# Changing a minibinder against a PadR domain protein

The target was a transcription regulator PadR N-terminal domain-containing protein from Actinomycetes.

Target sequence: MALTPLGVTILGLLCERTMHPYEMYQLADARRGRVVKIRPGSLYHTVSRLEGEGLVRTTGTDRAGNRPERTMYEVTDAGREALVHRVSDMLATPVPEYPQFPLALAEAHNVDAHTVVELLRERLDHLAREIDELDTAAALACSTEIPRIFLLGNEYLVTVARAEREWLRALVADIDSGALPWLSPELVERLTHSRRIPSGSAKD

Starting binder: GSLRERMRRLFLYVMDIVSSIEGGDRLLEQMQEEFREIMEIDDPEEMIRQFLEMAYRGVSKPFDDERDVEDFLAFLRDRLEED

Structure prediction before any mutation:
């Protein structure tokens, strides 16, 4: 069975140290919540599945002070191998993800220009908050001297988000200024006229 | 293994979650006593019902979204009803 994104996340956490499952949930949600959907039941099911496949195992229980015992997990050698194999495949082999936004852009001509600009500005507000959150995370990592090799996913996300922001800003400006003419009866007529190439049709 | 063995293991997950909140030590003590009483129940369906009710009370605060609470309880139920 191929490792799920949550399975990769859990194995990656356990390669750092042993953990109990709630700690895995908290760290997975905090660190990977932007790229993996983290629900508590899914995490606990995934831990059980990884254990049943021999990729993780319990190390016993841990007791601190008056607290009851807690189950600690560690990654196995098989788990390390599965993680390396799955990450290697994900790095090398693109998988179509089919994001909705490019489709919305491809069909945006069905919406009037003023509305498109307003909607894209709304999206730019969401994107600004995302960039701010990623910048805040990067600043915290810098202040705590976390090596860059552990931040490559964050670096990618913010780089893409900034590129998207700049592209969207330019698009909005082009629509607003008229540099990008929007769909109009005149444009439709021009496109219909320029695309009439029926000279070879036997039926006409 | 047996239902009681599975329930003991699941109880550790619940206690782990509860220990993460402020003031959880007192709740943990109450839940350990309640768990001992639950383990004495003869009817498996009643034992499971009371365990899930105890778990709900314990995890409802650490999970601040009712959907996450229900998702976790569904996990517990699945594990307890699995033969």
């Amino acid at each position: 069975m191929a490792l799920t994104p949550l399975g990769v996340t859990i194995l990656g956490l356990l390669c750092e140290r042993t953990m109990h499952p709630y700690e895995m949930y908290q760290l997975a949600d905090a660190r990977r919540g932007r790229v993996v959907k983290i629900r508590p039941g899914s995490l606990y099911h995934t831990v059980s599945r990884l254990e049943g496949e021999g990729l993780v195992r319990t190390t016993g229980t841990d007791r601190a002070g008056n607290r009851p015992e807690r189950t600690m997990y560690e990654v196995t050698d098989a788990g390390r191998e599965a993680l390396v194999h799955r990450v290697s495949d994900m790095l090398a082999t693109p998988v179509p993800e089919y994001p909705q936004f490019p489709l919305a852009l491809a069909e945006a001509h069905n919406v009037d220009a003023h509305t498109v600009v307003e909607l894209l500005r709304e999206r730019l507000d969401h994107l600004a908050r995302e960039i701010d959150e990623l910048d805040t995370a990067a600043a915290l990592a810098c202040s705590t001297e976390i090596p860059r090799i552990f931040l490559l996913g964050n670096e990618y996300l913010v780089t893409v988000a900034r590129a998207e922001r700049e592209w969207l800003r330019a698009l909005v400006a082009d629509i607003d200024s008229g540099a990008l003419p929007w769909l109009s009866p005149e444009l439709v007529e021009r496109l219909t006229h320029s695309r009439r190439i029926p000279s070879g049709s036997a039926k006409d | 293994g047996s239902l009681r063995e599975r329930m003991r293991r699941l109880f550790l997950y619940v206690m782990d979650i509860v220990s993460s909140i402020e003031g959880g030590d007192r709740l943990l003590e109450q839940m350990q006593e309640e768990f001992r009483e639950i383990m004495e129940i003869d009817d498996p369906e009643e034992m499971i019902r009371q365990f899930l009710e105890m778990a709900y009370r314990g995890v409802s605060k650490p999970f601040d979204d009712e959907r996450d609470v229900e998702d976790f309880l569904a996990f517990l139920r699945d594990r307890l009803e699995e033969d």

All structures and outcomes here were predicted by computation, and none was measured in the laboratory.

## Round 1

Changing binder Ser19 to Asn, Asp25 to Asn and Phe63 to His greatly reduced predicted binding. No reliable complex emerged. Ser19 had hydrogen-bonded to target Arg67, while the loop residue Phe63 had rested against target Tyr22, Tyr25 and Pro40, a nonpolar patch that may suit histidine poorly.

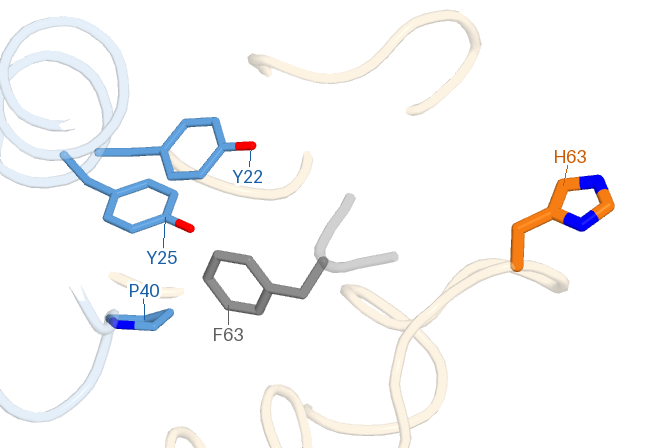
Phe63 to His, overlaid on the earlier pose, with the old side chain gray, the new one orange and target Tyr22, Tyr25 and Pro40 blue. Throughout, dashed lines are the polar contacts of just the one model drawn; the text goes by what most predictions agree on, which may be fewer bonds.

## Round 2

Binder Asp16 to Asn with Phe63 to Ile was predicted to be strongly deleterious. Placement again became uncertain. Asp16, in helix 1, had hydrogen-bonded to target His20. Losing either its charge or the aromatic ring of Phe63 could have been responsible.

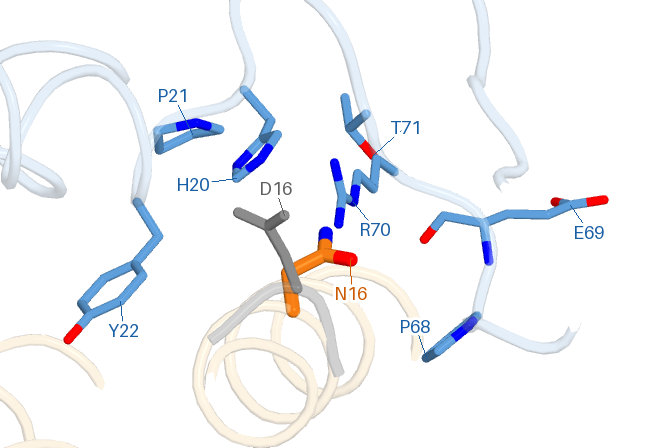
Asp16 to Asn near target His20, Pro21 and Tyr22.

## Round 3

With binder Asp16 to Tyr and Leu28 to Gln, predicted binding fell sharply. The binder found no dependable position. Leu28 had made no lasting target contact, so suspicion fell on replacing the small, charged partner of target His20 with a bulky ring.

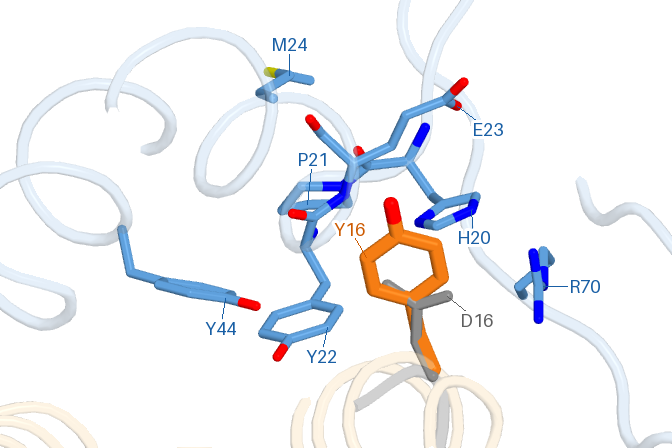
Asp16 to Tyr, overlaid on the earlier pose, near target His20, Tyr22 and Tyr44.

## Round 4

Binder Leu12 to Asn, Asp25 to Gln and Leu28 to Gln improved predicted binding, and this variant became the current lead. Leu12 had only grazed target Glu69 and Thr71, whereas Asn12 settled against Pro68, perhaps better suiting this largely polar region. Neither glutamine, both in helix 2, made steady contact yet, and no single change could be credited.

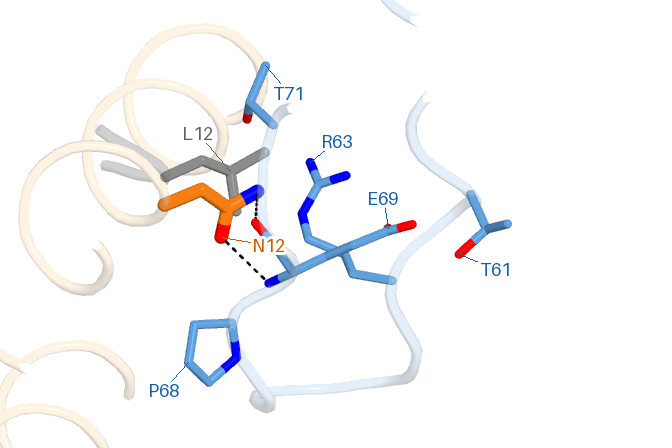
Leu12 to Asn near target Pro68, Glu69 and Thr71.

## Round 5

Changing binder Arg9 to Ser, Tyr13 to Phe and Asp71 to Glu was predicted to be highly deleterious. Ser9 gave up a salt bridge to target Glu51, and Phe13 lacked the hydroxyl that had bonded to target Tyr73. In helix 4, the longer Glu71 still bonded to target Ser42 but lost the backbone bond to Gly41. These losses apparently outweighed new hydrogen bonds from binder Asp16.

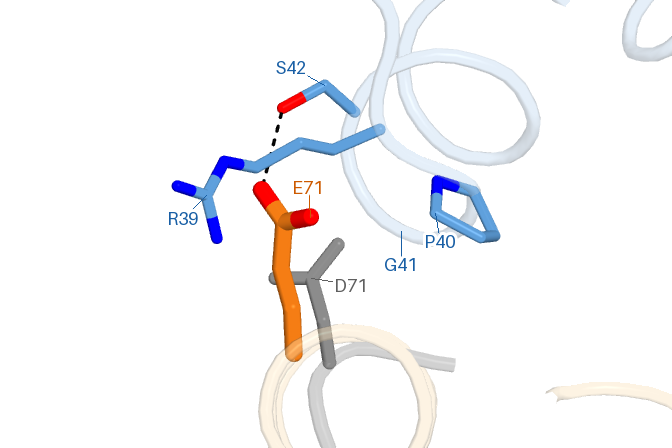
Asp71 to Glu beside target Arg39, Gly41 and Ser42.

## Round 6

Predicted binding improved with binder Asn12 to Arg, Ser20 to Ala and Gln32 to Arg, and all three were carried forward. Arg32 formed a salt bridge with target Glu69, despite the like charge of target Arg63 nearby. Ala20 stayed against target Tyr22, while Arg12 merely brushed Thr71.

The pose also shifted. Binder Asp16 gained hydrogen bonds to target His20 and the Tyr22 backbone, while binder Tyr13 left target Pro21 and Tyr73. The benefit may have come from this reseating as a whole.

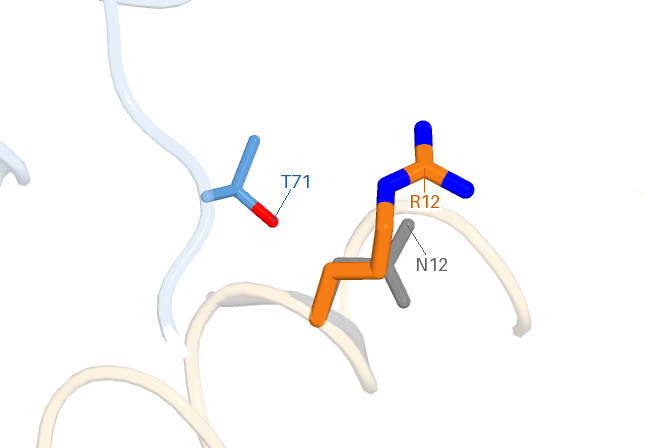
Asn12 to Arg beside target Thr71, with the old binder overlaid on the new pose.

## Round 7

Binder Ile17 to Val with Arg79 to Met was predicted to be beneficial, and both joined the current lead. The smaller Val17 still touched target Tyr22 and Tyr44, and binder Tyr13 gained contact with target Ser48. Met79, like the arginine, only skimmed target His45, though it also brushed Ser48. Helix 1 may have fitted more snugly, but the contacts offered little explanation.

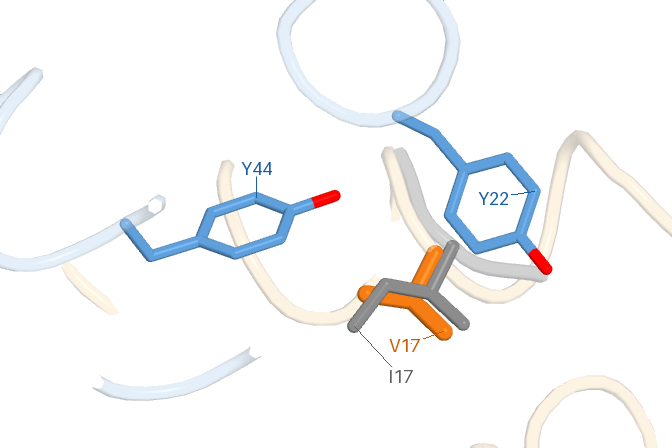
Ile17 to Val against target Tyr22 and Tyr44.

## Round 8

Three changes in binder helix 4, Asp68 to Tyr, Phe75 to Gln and Met79 to Thr, greatly reduced predicted binding. Tyr68 could not maintain the salt bridge to target Arg39. Gln75 kept contact with target Gly41 but abandoned the rings of Tyr44 and His45, and Thr79 made no steady contact. Both lost charge pairing and lost aromatic packing plausibly mattered.

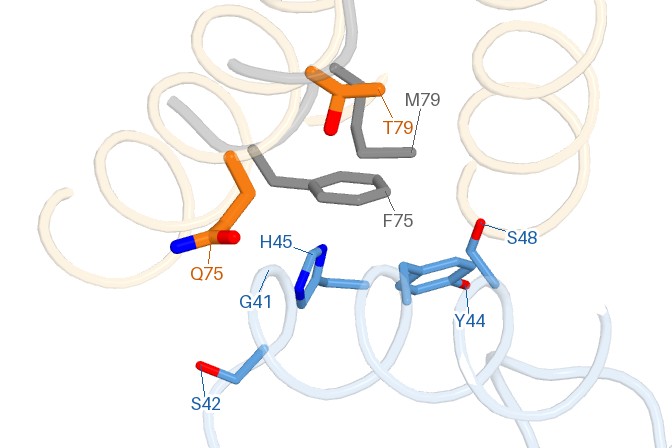
Phe75 to Gln and Met79 to Thr near target Gly41, Tyr44, His45 and Ser48.

## Round 9

Binder Gln25 to Glu with Phe75 to Tyr left predicted binding essentially unchanged, so the current lead stayed. Tyr75 preserved the contacts with target Gly41, Tyr44 and His45, suggesting that either aromatic ring fitted. Gln25 had by now reached the target loop from Gly65 to Pro68. Glu25 touched only Pro68, at no evident net cost.

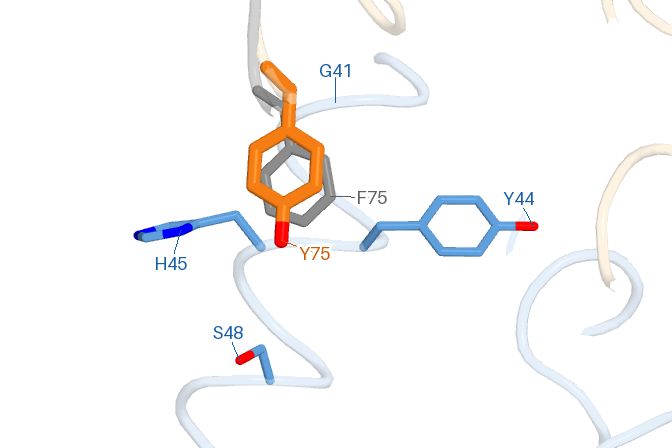
Phe75 to Tyr against target Gly41, Tyr44 and His45.

## Round 10

Changing binder Asp16 to Met and Arg67 to Glu was predicted to be severely deleterious. No trustworthy pose remained. Asp16 had been hydrogen-bonding to target His20, Tyr44 and the Tyr22 backbone, a network that nonpolar methionine could hardly reproduce. Removing the like charge of binder Arg67 beside target Arg39 did not compensate.

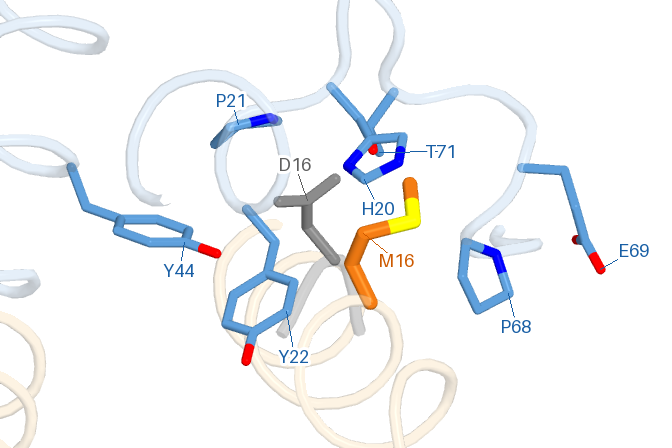
Asp16 to Met near target His20, Tyr22 and Tyr44.

## Round 11

Predicted binding dropped steeply with binder Asp16 to Asn, Pro62 to Glu and Arg67 to Tyr. The complex could not be placed reliably. Asparagine resembles aspartate in shape but is uncharged and swaps a hydrogen-bond acceptor for a donor, which may have disrupted the network around target His20. Replacing Pro62 also removed a nonpolar partner of target Tyr22.

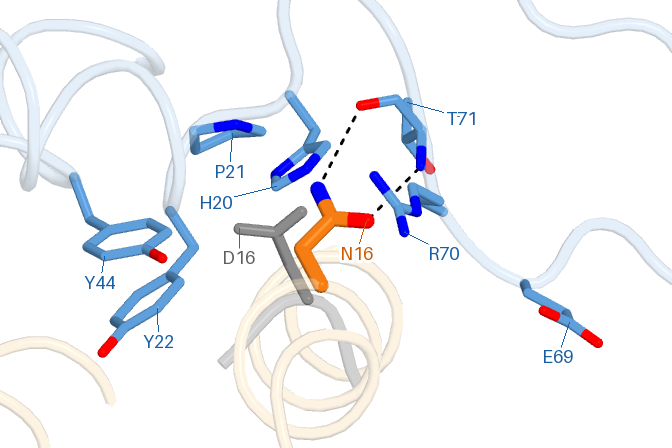
Asp16 to Asn among target His20, Pro21, Tyr22 and Tyr44.

## Round 12

Binder Met15 to Leu, Gln25 to Lys and Gln28 to His reduced predicted binding. The glutamines had lain along a target loop, bonding to the backbone of Gly65 and Glu69 respectively. Lys25 lost contact, perhaps repelled by the loop's arginines, and His28 only grazed Glu69. Leu15 lost a marginal contact with Glu69, and binder Ser19 lost its hydrogen bonds to target Arg70.

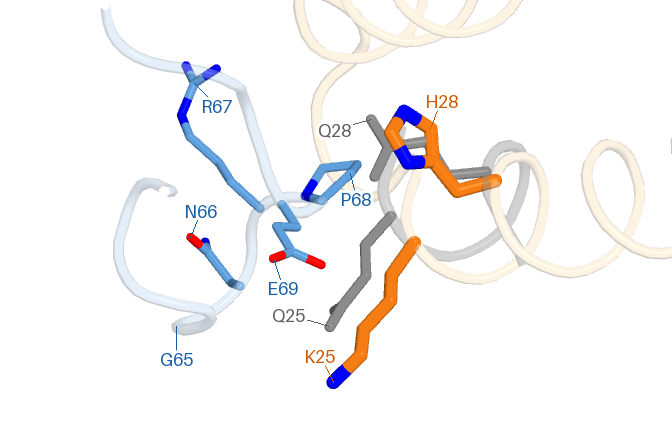
Gln25 to Lys and Gln28 to His beside the target loop from Gly65 to Glu69.

## Round 13

Together, binder Ala20 to Arg, Gln25 to His and Phe75 to Gly were predicted to be strongly deleterious. The pose became unreliable. Arginine may have crowded target Tyr22, and histidine may have fitted poorly beside target Gly65. Glycine removed the ring facing target Tyr44 and His45, and also tends to destabilize helices.

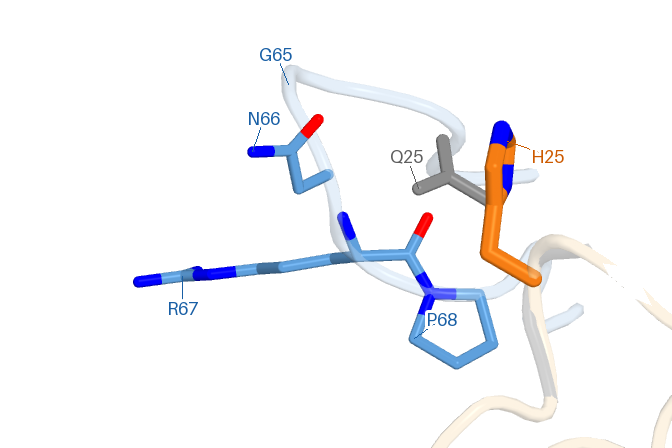
Gln25 to His, overlaid on the earlier pose, beside target Gly65, Asn66, Arg67 and Pro68.

## Round 14

With binder Tyr13 to Asn, Val17 to Ile and Arg67 to Glu, predicted binding was greatly reduced. Glu67 gained a salt bridge to target Arg39, and Ile17 kept valine's partners. However, Asn13 lost target Ser48, and binder Asp16 lost its bonds to target Tyr44 and the Tyr22 backbone. Disturbing helix 1 apparently cost more than the new charge pair supplied.

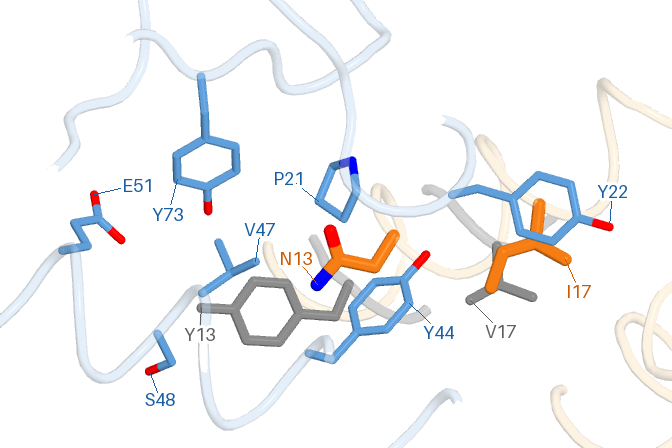
Tyr13 to Asn and Val17 to Ile near target Tyr22, Tyr44 and Ser48.

## Round 15

Binder Tyr13 to Ala, Val17 to Ile and Glu37 to Arg also cut predicted binding sharply. Ala13 scarcely reached target Tyr44, and binder Asp16 again lost its bond to the target Tyr22 backbone. Position 37 made no steady contact either way. Since earlier leads had accommodated Ile17, the missing tyrosine seemed the likelier cause.

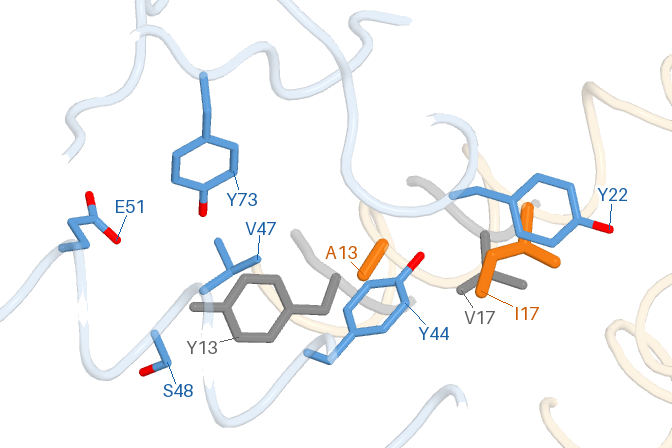
Val17 to Ile and Tyr13 to Ala near target Tyr22, Tyr44 and Ser48.

## Round 16

Changing binder Arg12 to Ile and Asp16 to Ser was predicted to be highly deleterious. No credible complex formed. Arg12 had only brushed target Thr71, so the short, uncharged serine was the main suspect, probably unable to sustain the bonds to target His20, Tyr22 and Tyr44.

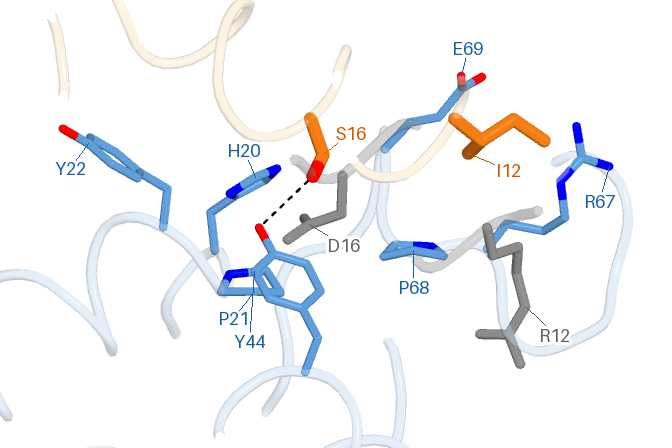
Asp16 to Ser and Arg12 to Ile near target His20, Tyr22, Tyr44 and Glu69.

## What the predictions favored

The best design came from round 7, with a confidently modelled interface and predicted binding greatly improved over the start. It carried Arg12, Val17, Ala20, Gln25, Gln28, Arg32 and Met79.

Final binder: GSLRERMRRLFRYVMDVVSAIEGGQRLQEQMREEFREIMEIDDPEEMIRQFLEMAYRGVSKPFDDERDVEDFLAFLRDMLEED

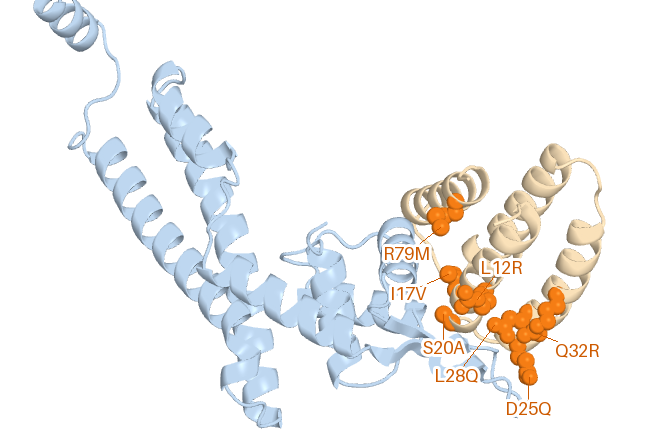
The final complex, with the target pale blue, the binder pale orange and side chains differing from the start as orange spheres.

The predictions favored aspartate at binder position 16, bonding to target His20, Tyr22 and Tyr44. Every variant replacing it lost a reliable pose, although each carried other changes too. Around it, they favored Tyr13 against target Tyr44 and compact Val17 and Ala20 against target Tyr22.

They also favored binder Phe63 on target Tyr22, Tyr25 and Pro40, and phenylalanine or tyrosine at 75 against target Tyr44 and His45. At the edges, the preferred design paired binder Asp68 with target Arg39 and binder Arg32 with target Glu69, and laid Gln25 and Gln28 along the target loop, with glutamate tolerated at 25.

The changes to avoid, judging from these combined variants, were replacing binder Asp16, removing the aromatic residues at 13, 63 or 75, and placing a large side chain at 20 or a positive charge at 25.